Engineer: A tyrosine, the site's only aromatic residue, sits in a helix of our target, an Lrp/AsnC family transcriptional regulator from Enterococcus raffinosus. The sequence may cover just one domain.

Target: MDETDKKILNLLKENARIPYSEIAQKVSLSPPAVKERITKMENTGIIDKYTIHINHKKLGKSIIAFIMFETINCKAF

Starting antibody Fv: VH: QVQLKQSGPGLVQPSQSLSITCTVSGFSLTSVNVHWVRQSPGKGLEWLGVIWTSGNTAYNTPFTSRLSINKDNSKSQVFFKMNSLQSNDTAIYYCARTGSPDEDYILYWGQGTLVTVSA VL: DILLTQSPVILSVSPGERVSFSCRASQSADKYLHWYQQRTNGSPRLLIKYASELQSGIPSRFSGSGSGTDFTLSINSVESEDIADYYCQQSFSSPQTFGAGTKLELK

In silico complex, binder last:
Amino acid sequence: MDETDKKILNLLKENARIPYSEIAQKVSLSPPAVKERITKMENTGIIDKYTIHINHKKLGKSIIAFIMFETINCKAF
Amino acid sequence: QVQLKQSGPGLVQPSQSLSITCTVSGFSLTSVNVHWVRQSPGKGLEWLGVIWTSGNTAYNTPFTSRLSINKDNSKSQVFFKMNSLQSNDTAIYYCARTGSPDEDYILYWGQGTLVTVSA
Amino acid sequence: DILLTQSPVILSVSPGERVSFSCRASQSADKYLHWYQQRTNGSPRLLIKYASELQSGIPSRFSGSGSGTDFTLSINSVESEDIADYYCQQSFSSPQTFGAGTKLELK
Repeated sequence: MDETDKKILNLLKENARIPYSEIAQKVSLSPPAVKERITKMENTGIIDKYTIHINHKKLGKSIIAFIMFETINCKAF
Repeated sequence: QVQLKQSGPGLVQPSQSLSITCTVSGFSLTSVNVHWVRQSPGKGLEWLGVIWTSGNTAYNTPFTSRLSINKDNSKSQVFFKMNSLQSNDTAIYYCARTGSPDEDYILYWGQGTLVTVSA
Repeated sequence: DILLTQSPVILSVSPGERVSFSCRASQSADKYLHWYQQRTNGSPRLLIKYASELQSGIPSRFSGSGSGTDFTLSINSVESEDIADYYCQQSFSSPQTFGAGTKLELK
């Protein structure tokens, strides 16, 4: 795990869908060299999984309230 | 159907600017990178630059001071602007994309825009 | 920049002949070398990607080989529709570069 791998990880943290050629420009490598490093980090488990951030404000408030109301009702038995 | 359709040919006076619009269909600009390549008698096929899915750009070194690539994802349009044209900028200009953002061969080419810089 | 040198400049052939196009890189492009066909008044068309992978929809008479600095495009049996200019392109190092092309023409 060198400094270049750390830079690649930081770029993936900001945008997991960043193209290899954009990473390559930023870390002064060829796109194939970037792909090789990322594939190695995935295969060795340094990159464990890709996930998302959810904007909860844009989810309906009624879904959240419904879940809380059902939980309260079950405990009131 | 994947298509890249470019605005029509232009006659440009020396020192003036070139603008080309590349309108895409069959895919979203949020999921592909768009490259620009020109073809001239003097230098053949020449890579000019790229706009990535992020909207960030990179330009070939000779063009960094006079080339600007922008896009509007909602209109499916990529805008190419090059300033200070001279006669050796006479060429066919192409917008193009790879098969996917992680691939580096060019699969889909626009029809080309012939740009002539008058003497 | 990786310079791509294509040879010969012109190939003159009859239909049915086998032909080969050479592309030599000034430094290694690994397998990141691609071949394009351009007919008169047309846009380039991808034939071979990554030195040897035939693109979908391209006739099997086209093939590619090589790695590193020495690459070859071959047409097993030339057809009249194959009359065009042929270009190699490397995507190993930025900036991407193209060869000057080889013209295939009919005798």

Analyst: Numbering is sequential along each chain. H: and L: mark the heavy and light chains, and unprefixed residues belong to the target. All structures and binding effects here come from computation, not measurement. The starting Fv has no reliably predicted binding position. Each variant is compared with the parent, the best design so far.

Engineer: What do H:D102T and L:Y32S do together?

Analyst: They are predicted to destabilize the complex. CDR-H3 loses a negative charge and CDR-L1 an aromatic ring, but neither design docks convincingly, so contacts cannot explain the result. The start remains the parent.

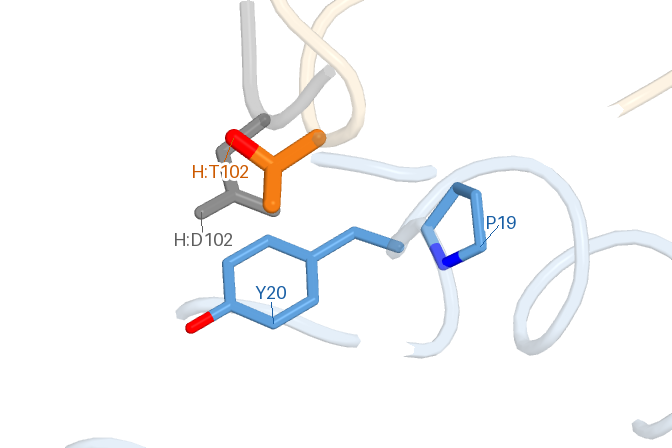
H:D102T near Pro19 and Tyr20, with the old side chain gray, the new one orange and target residues blue. Dashes in these pictures mark polar contacts in a single prediction; a bond that most other predictions lack is treated as absent in the text.

Engineer: How about H:N33R with H:A58M?

Analyst: This pair is predicted to destabilize the complex too. It puts longer side chains into CDR-H1 and CDR-H2, and the placement stays too uncertain to say why that hurts. Both swaps are dropped.

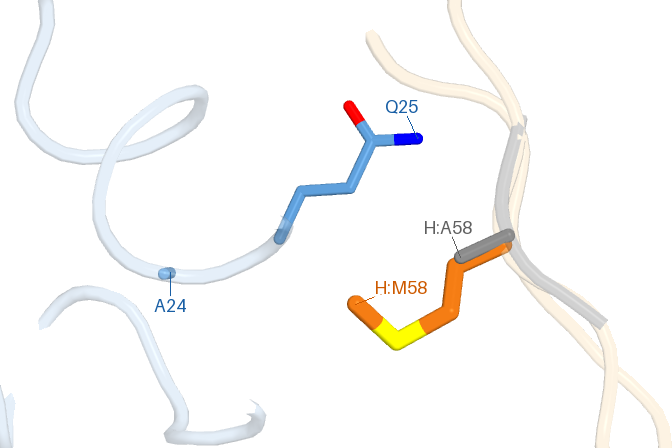
H:A58M near Ala24 and Gln25, with the old binder laid onto the new pose.

Engineer: And H:P101V alone?

Analyst: That swap is predicted to stabilize the complex, and the variant becomes the parent. A credible pose emerges, with H:Val101 of CDR-H3 resting against Pro19 in a target loop. Valine offers a nonpolar surface to that ring, and removing the antibody's proline may also free its backbone to fit.

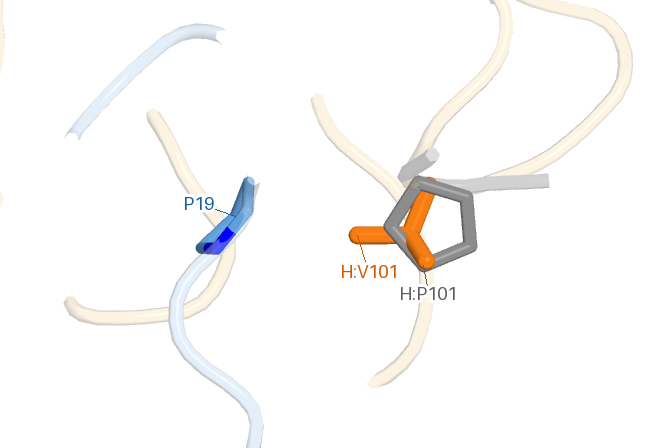
H:P101V beside Pro19.

Engineer: What if H:S54T is combined with H:V101K?

Analyst: The prediction is a more stable complex, so both carry forward. In CDR-H2, H:Thr54 keeps the serine's hydrogen bond to Glu22 and also presses against that residue, plausibly through its extra methyl group. H:Lys101 still touches Pro19 and reaches Arg17 as well; lysine's long hydrocarbon stem can serve as a nonpolar surface. H:Asn56 also gains contact with Glu22. The two swaps' contributions cannot be separated.

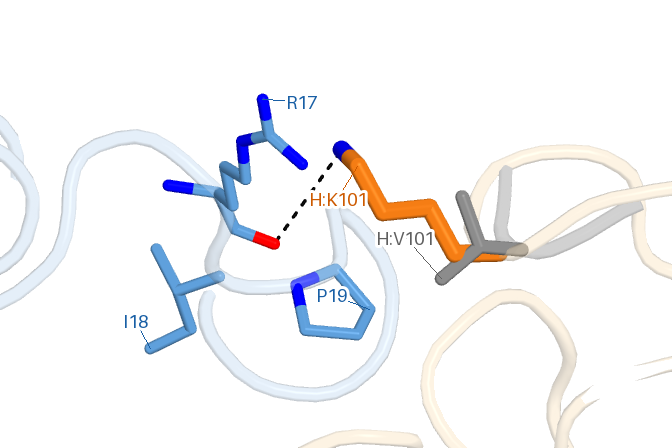
H:V101K alongside Arg17, Ile18 and Pro19.

Engineer: What comes of L:Y32D plus L:S91P?

Analyst: Together they are predicted to stabilize the complex, giving a new parent. The pose shifts: L:Tyr32 lay against Pro32, whereas L:Asp32 meets Ser30, a small polar neighbor suited to aspartate. Position L:91, in CDR-L3, has no persistent target contact either way, though proline could stiffen the loop.

Ser21 trades its contacts with H:Trp52 for hydrogen bonds to H:Asn33 and the backbone of H:Lys101. That lysine leaves Arg17, and H:Asp104 settles against Pro31. The benefit may come from this overall rearrangement.

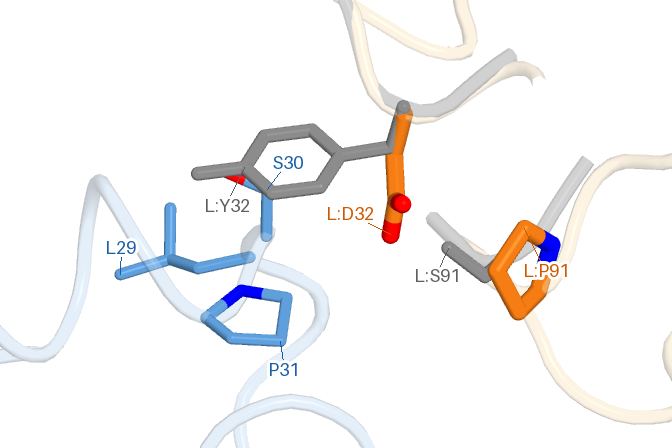
L:Y32D and L:S91P near Leu29, Ser30 and Pro31, with the old binder laid onto the new pose.

Engineer: Suppose we introduce two tyrosines, H:N56Y and L:F92Y.

Analyst: They are predicted to destabilize the complex sharply, and the parent stays. In the parent, H:Asn56 hydrogen-bonds to Glu22 and lies against it, while L:Phe92 covers Ser28 and Leu29. The variant has no dependable pose. Either the bulk at H:56 or the added hydroxyl at L:92 could be responsible.

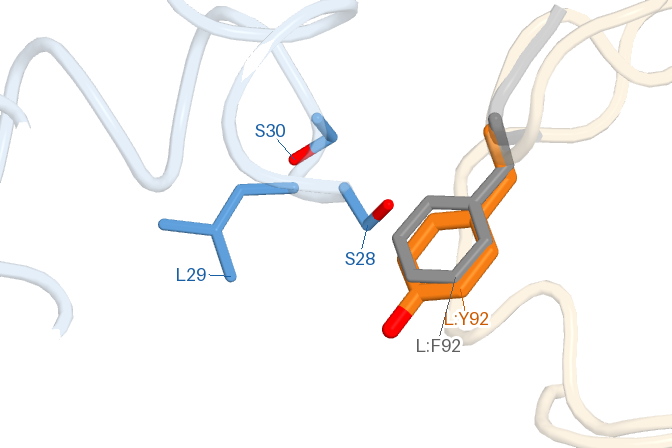
L:F92Y near Ser28, Leu29 and Ser30, with the variant laid onto the parent's pose.

Engineer: What happens with H:N56H and H:D104V?

Analyst: A large predicted destabilization rules this variant out. Locally, little changes: H:His56 keeps the hydrogen bond and contact with Glu22, and H:Val104 still meets Pro31. Elsewhere, H:Trp52 regains Ser21 and H:Lys101 bonds to the Arg17 backbone, but L:Asp32 loses Ser30 and L:Phe92 loses Ser28 and Leu29. The heavy-chain gains apparently cannot offset the light-chain losses.

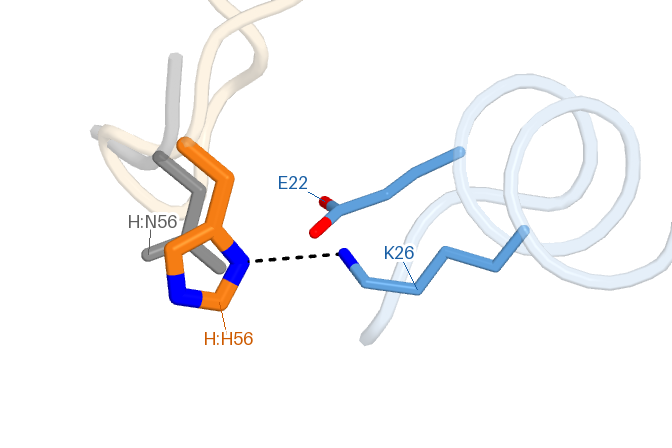
H:N56H beside Glu22 and Lys26.

Engineer: Where does H:E103D with L:D30A leave us?

Analyst: Predicted stability is essentially unchanged, so the parent is retained. H:Glu103 only grazes Ser21 and Pro31, and the shorter aspartate brushes Ser21 alone. Position L:30 has no lasting contact as aspartate or alanine. Both positions seem peripheral.

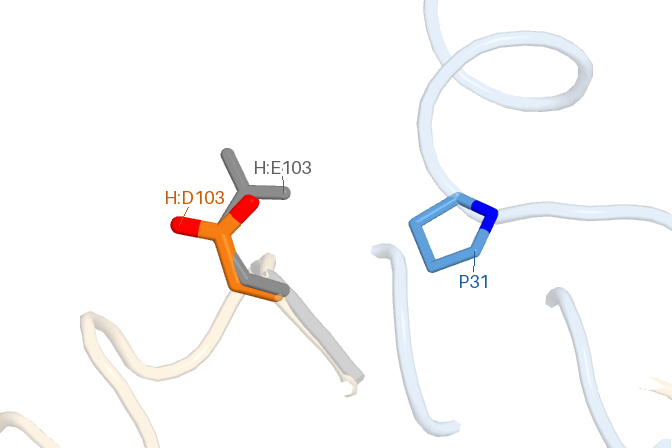
H:E103D near Pro31.

Engineer: Take H:D104I together with L:F92Y.

Analyst: These are predicted to destabilize the complex greatly and are not kept. H:Ile104 maintains the Pro31 contact, but L:Tyr92 moves from Ser28 and Leu29 to Ser30. L:Asp32 loses Ser30, L:Tyr50 loses Pro32, and L:Ser94 no longer lies against Gln25. New hydrogen bonds, from H:Trp52 to Ser21 and H:Lys101 to the Arg17 backbone, again accompany a light chain that seems less well seated.

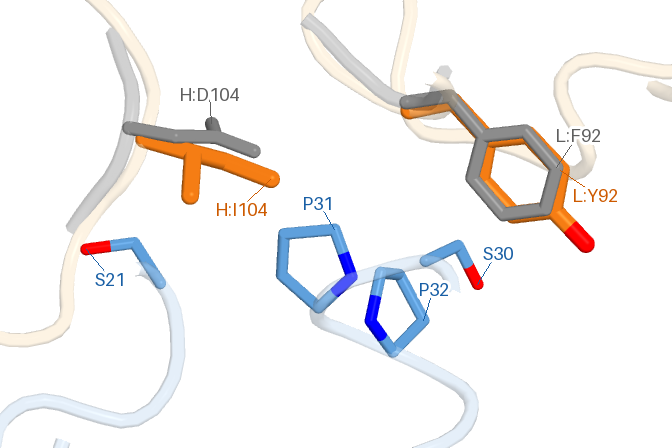
L:F92Y and H:D104I near Ser21, Ser30, Pro31 and Pro32, with the old binder laid onto the new pose.

Engineer: What does L:F92W do by itself?

Analyst: It is predicted to destabilize the complex severely, so phenylalanine stays. Tryptophan retains Leu29 but exchanges Ser28 for Ser30. With only one swap, this position accounts for the loss. The target loop probably suits the size and wholly nonpolar ring of phenylalanine.

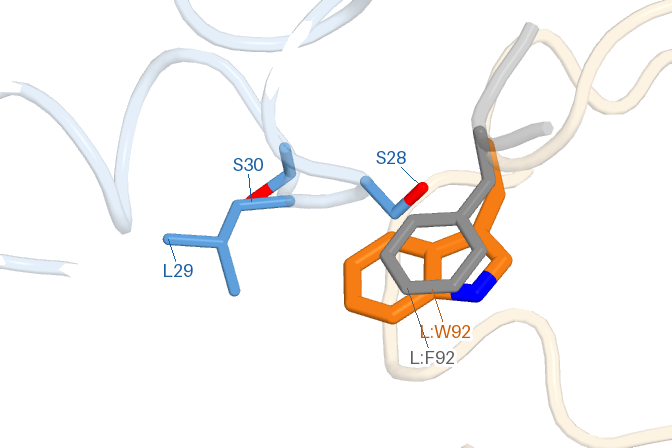
L:F92W against Ser28, Leu29 and Ser30.

Engineer: How do H:W52H and H:K101Y fare?

Analyst: The complex is predicted to be far less stable, leaving the parent in place. H:Trp52 spans Pro19, Glu22 and Gln25, while H:Lys101 touches Pro19 and bonds to Ser21 through its backbone. The variant cannot be placed with confidence. Histidine may cover too little surface, or tyrosine may crowd Pro19.

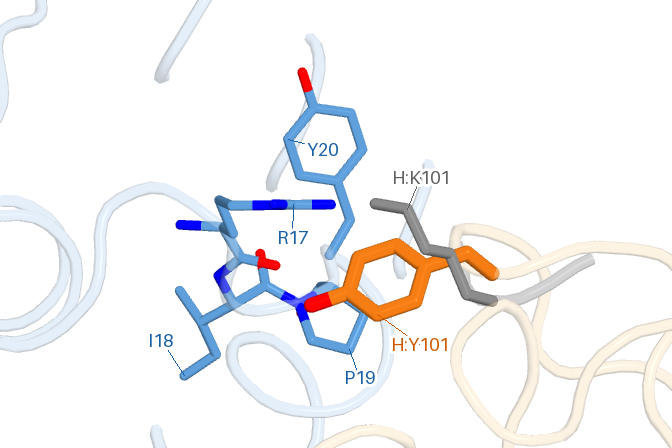
H:K101Y near Arg17, Ile18, Pro19 and Tyr20, with the variant laid onto the parent's pose.

Engineer: And H:K101P paired with L:F92H?

Analyst: Strong destabilization is predicted, and neither swap is adopted. No trustworthy pose remains to show the parent's contacts from H:101 to Pro19 and Ser21, or from L:92 to Ser28 and Leu29. Proline, also present in the poorly placed start, restricts the backbone and lacks an amide hydrogen. Histidine gives Leu29 a more polar partner. Either could contribute.

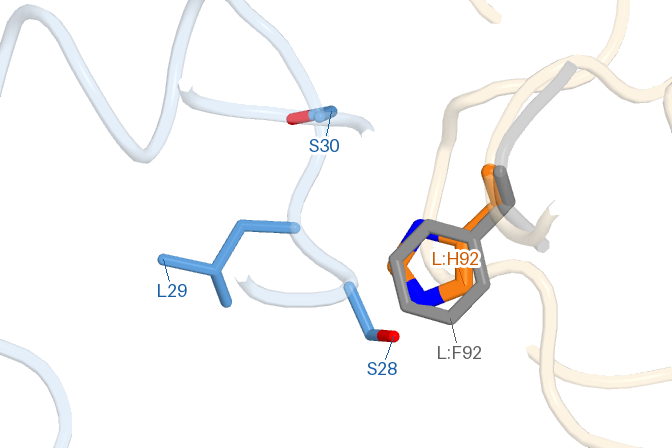
L:F92H near Ser28, Leu29 and Ser30, with the variant laid onto the parent's pose.

Engineer: What is the effect of H:N33T and H:D102W?

Analyst: They are predicted to destabilize the complex markedly, so the parent stands. H:Asn33 hydrogen-bonds to Ser21, and H:Asp102 lies against Tyr20 and accepts a hydrogen bond from its backbone. After the swaps, the binding position is unresolved. Threonine may not reach Ser21, and tryptophan's side chain cannot replace aspartate as an acceptor.

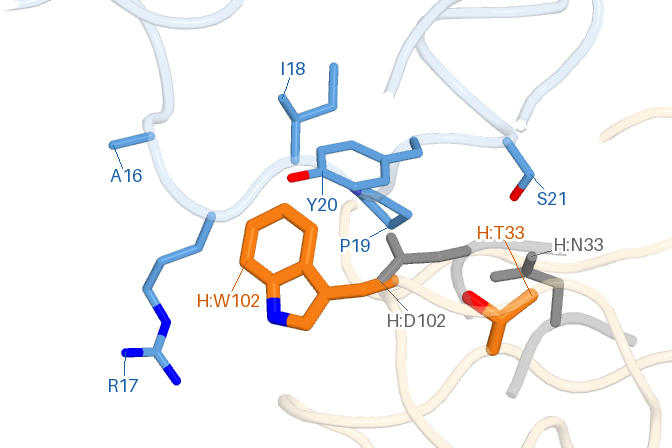
H:D102W and H:N33T near the target stretch from Ala16 to Ser21.

Engineer: What about H:T54L with L:Y50D?

Analyst: Predicted stability falls steeply, and both are discarded. Leucine lacks the hydroxyl with which H:Thr54 bonds to Glu22. In CDR-L2, aspartate replaces the ring that L:Tyr50 sets against Pro32. Both are plausible costs, though the variant's pose is too doubtful to confirm either.

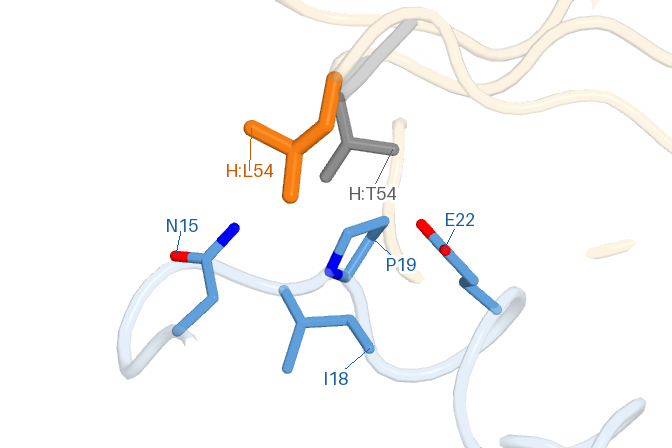
H:T54L near Asn15, Ile18, Pro19 and Glu22, with the variant laid onto the parent's pose.

Engineer: And the CDR-H2 pair H:T53L and H:N56Y?

Analyst: It is predicted to destabilize the complex heavily, and the parent is unchanged. H:Thr53 only skims Pro19, whereas H:Asn56 engages Glu22 directly. As with the earlier tyrosine at H:56, no reliable pose forms. That suggests the ring fits poorly beside Glu22, although it always comes with another swap.

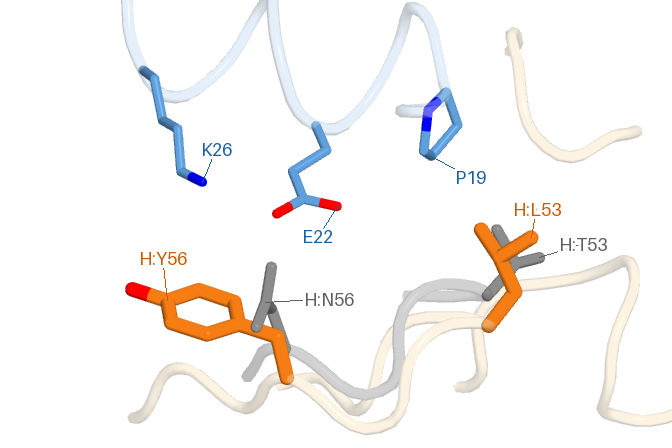
H:N56Y and H:T53L near Pro19, Glu22 and Lys26, with the variant laid onto the parent's pose.

Engineer: Which design is best overall?

Analyst: The one carrying H:S54T, H:P101K, L:Y32D and L:S91P. It is predicted to form a far more stable complex than the start, with moderate confidence in the modelled interface.

Final Fv: VH: QVQLKQSGPGLVQPSQSLSITCTVSGFSLTSVNVHWVRQSPGKGLEWLGVIWTTGNTAYNTPFTSRLSINKDNSKSQVFFKMNSLQSNDTAIYYCARTGSKDEDYILYWGQGTLVTVSA VL: DILLTQSPVILSVSPGERVSFSCRASQSADKDLHWYQQRTNGSPRLLIKYASELQSGIPSRFSGSGSGTDFTLSINSVESEDIADYYCQQPFSSPQTFGAGTKLELK

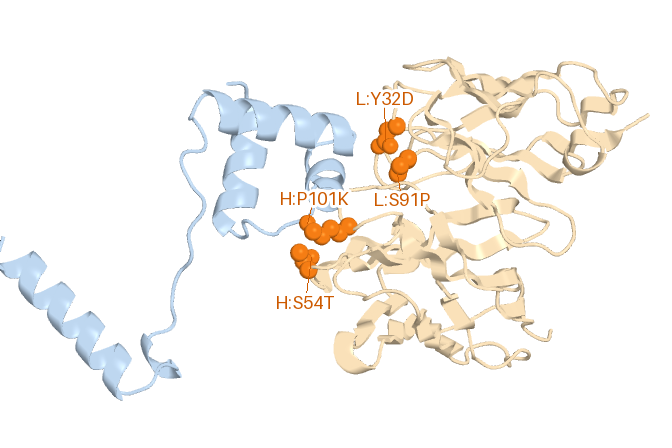
The final complex, with the target pale blue, the binder pale orange and side chains that differ from the start as orange spheres.

Engineer: So what does this target want from a binder?

Analyst: The predictions favor compact polar side chains along the helix containing Tyr20: H:Asp102 for that residue's backbone, H:Asn33 for Ser21, H:Thr54 and H:Asn56 for Glu22, and L:Ser94 for Gln25. They favor a non-proline residue such as lysine at H:101, meeting Pro19 with its backbone bonded to Ser21.

Aromatic rings supply broader contact: H:Trp52 across Pro19, Glu22 and Gln25, L:Tyr50 on Pro32, and L:Phe92 on Ser28 and Leu29. Aspartates at L:32 and H:104 adjoin Ser30 and Pro31.

The clearest thing to avoid is tryptophan at L:92, and tyrosine or histidine there also look unfavorable. On the weaker evidence of paired swaps, the predictions disfavor rings at H:56, branched hydrophobic residues at H:104, loss of the H:52 or L:50 aromatics, and replacing the polar partners of Tyr20, Ser21 and Glu22. They favor keeping both chains seated over gaining heavy-chain contacts at the light chain's expense.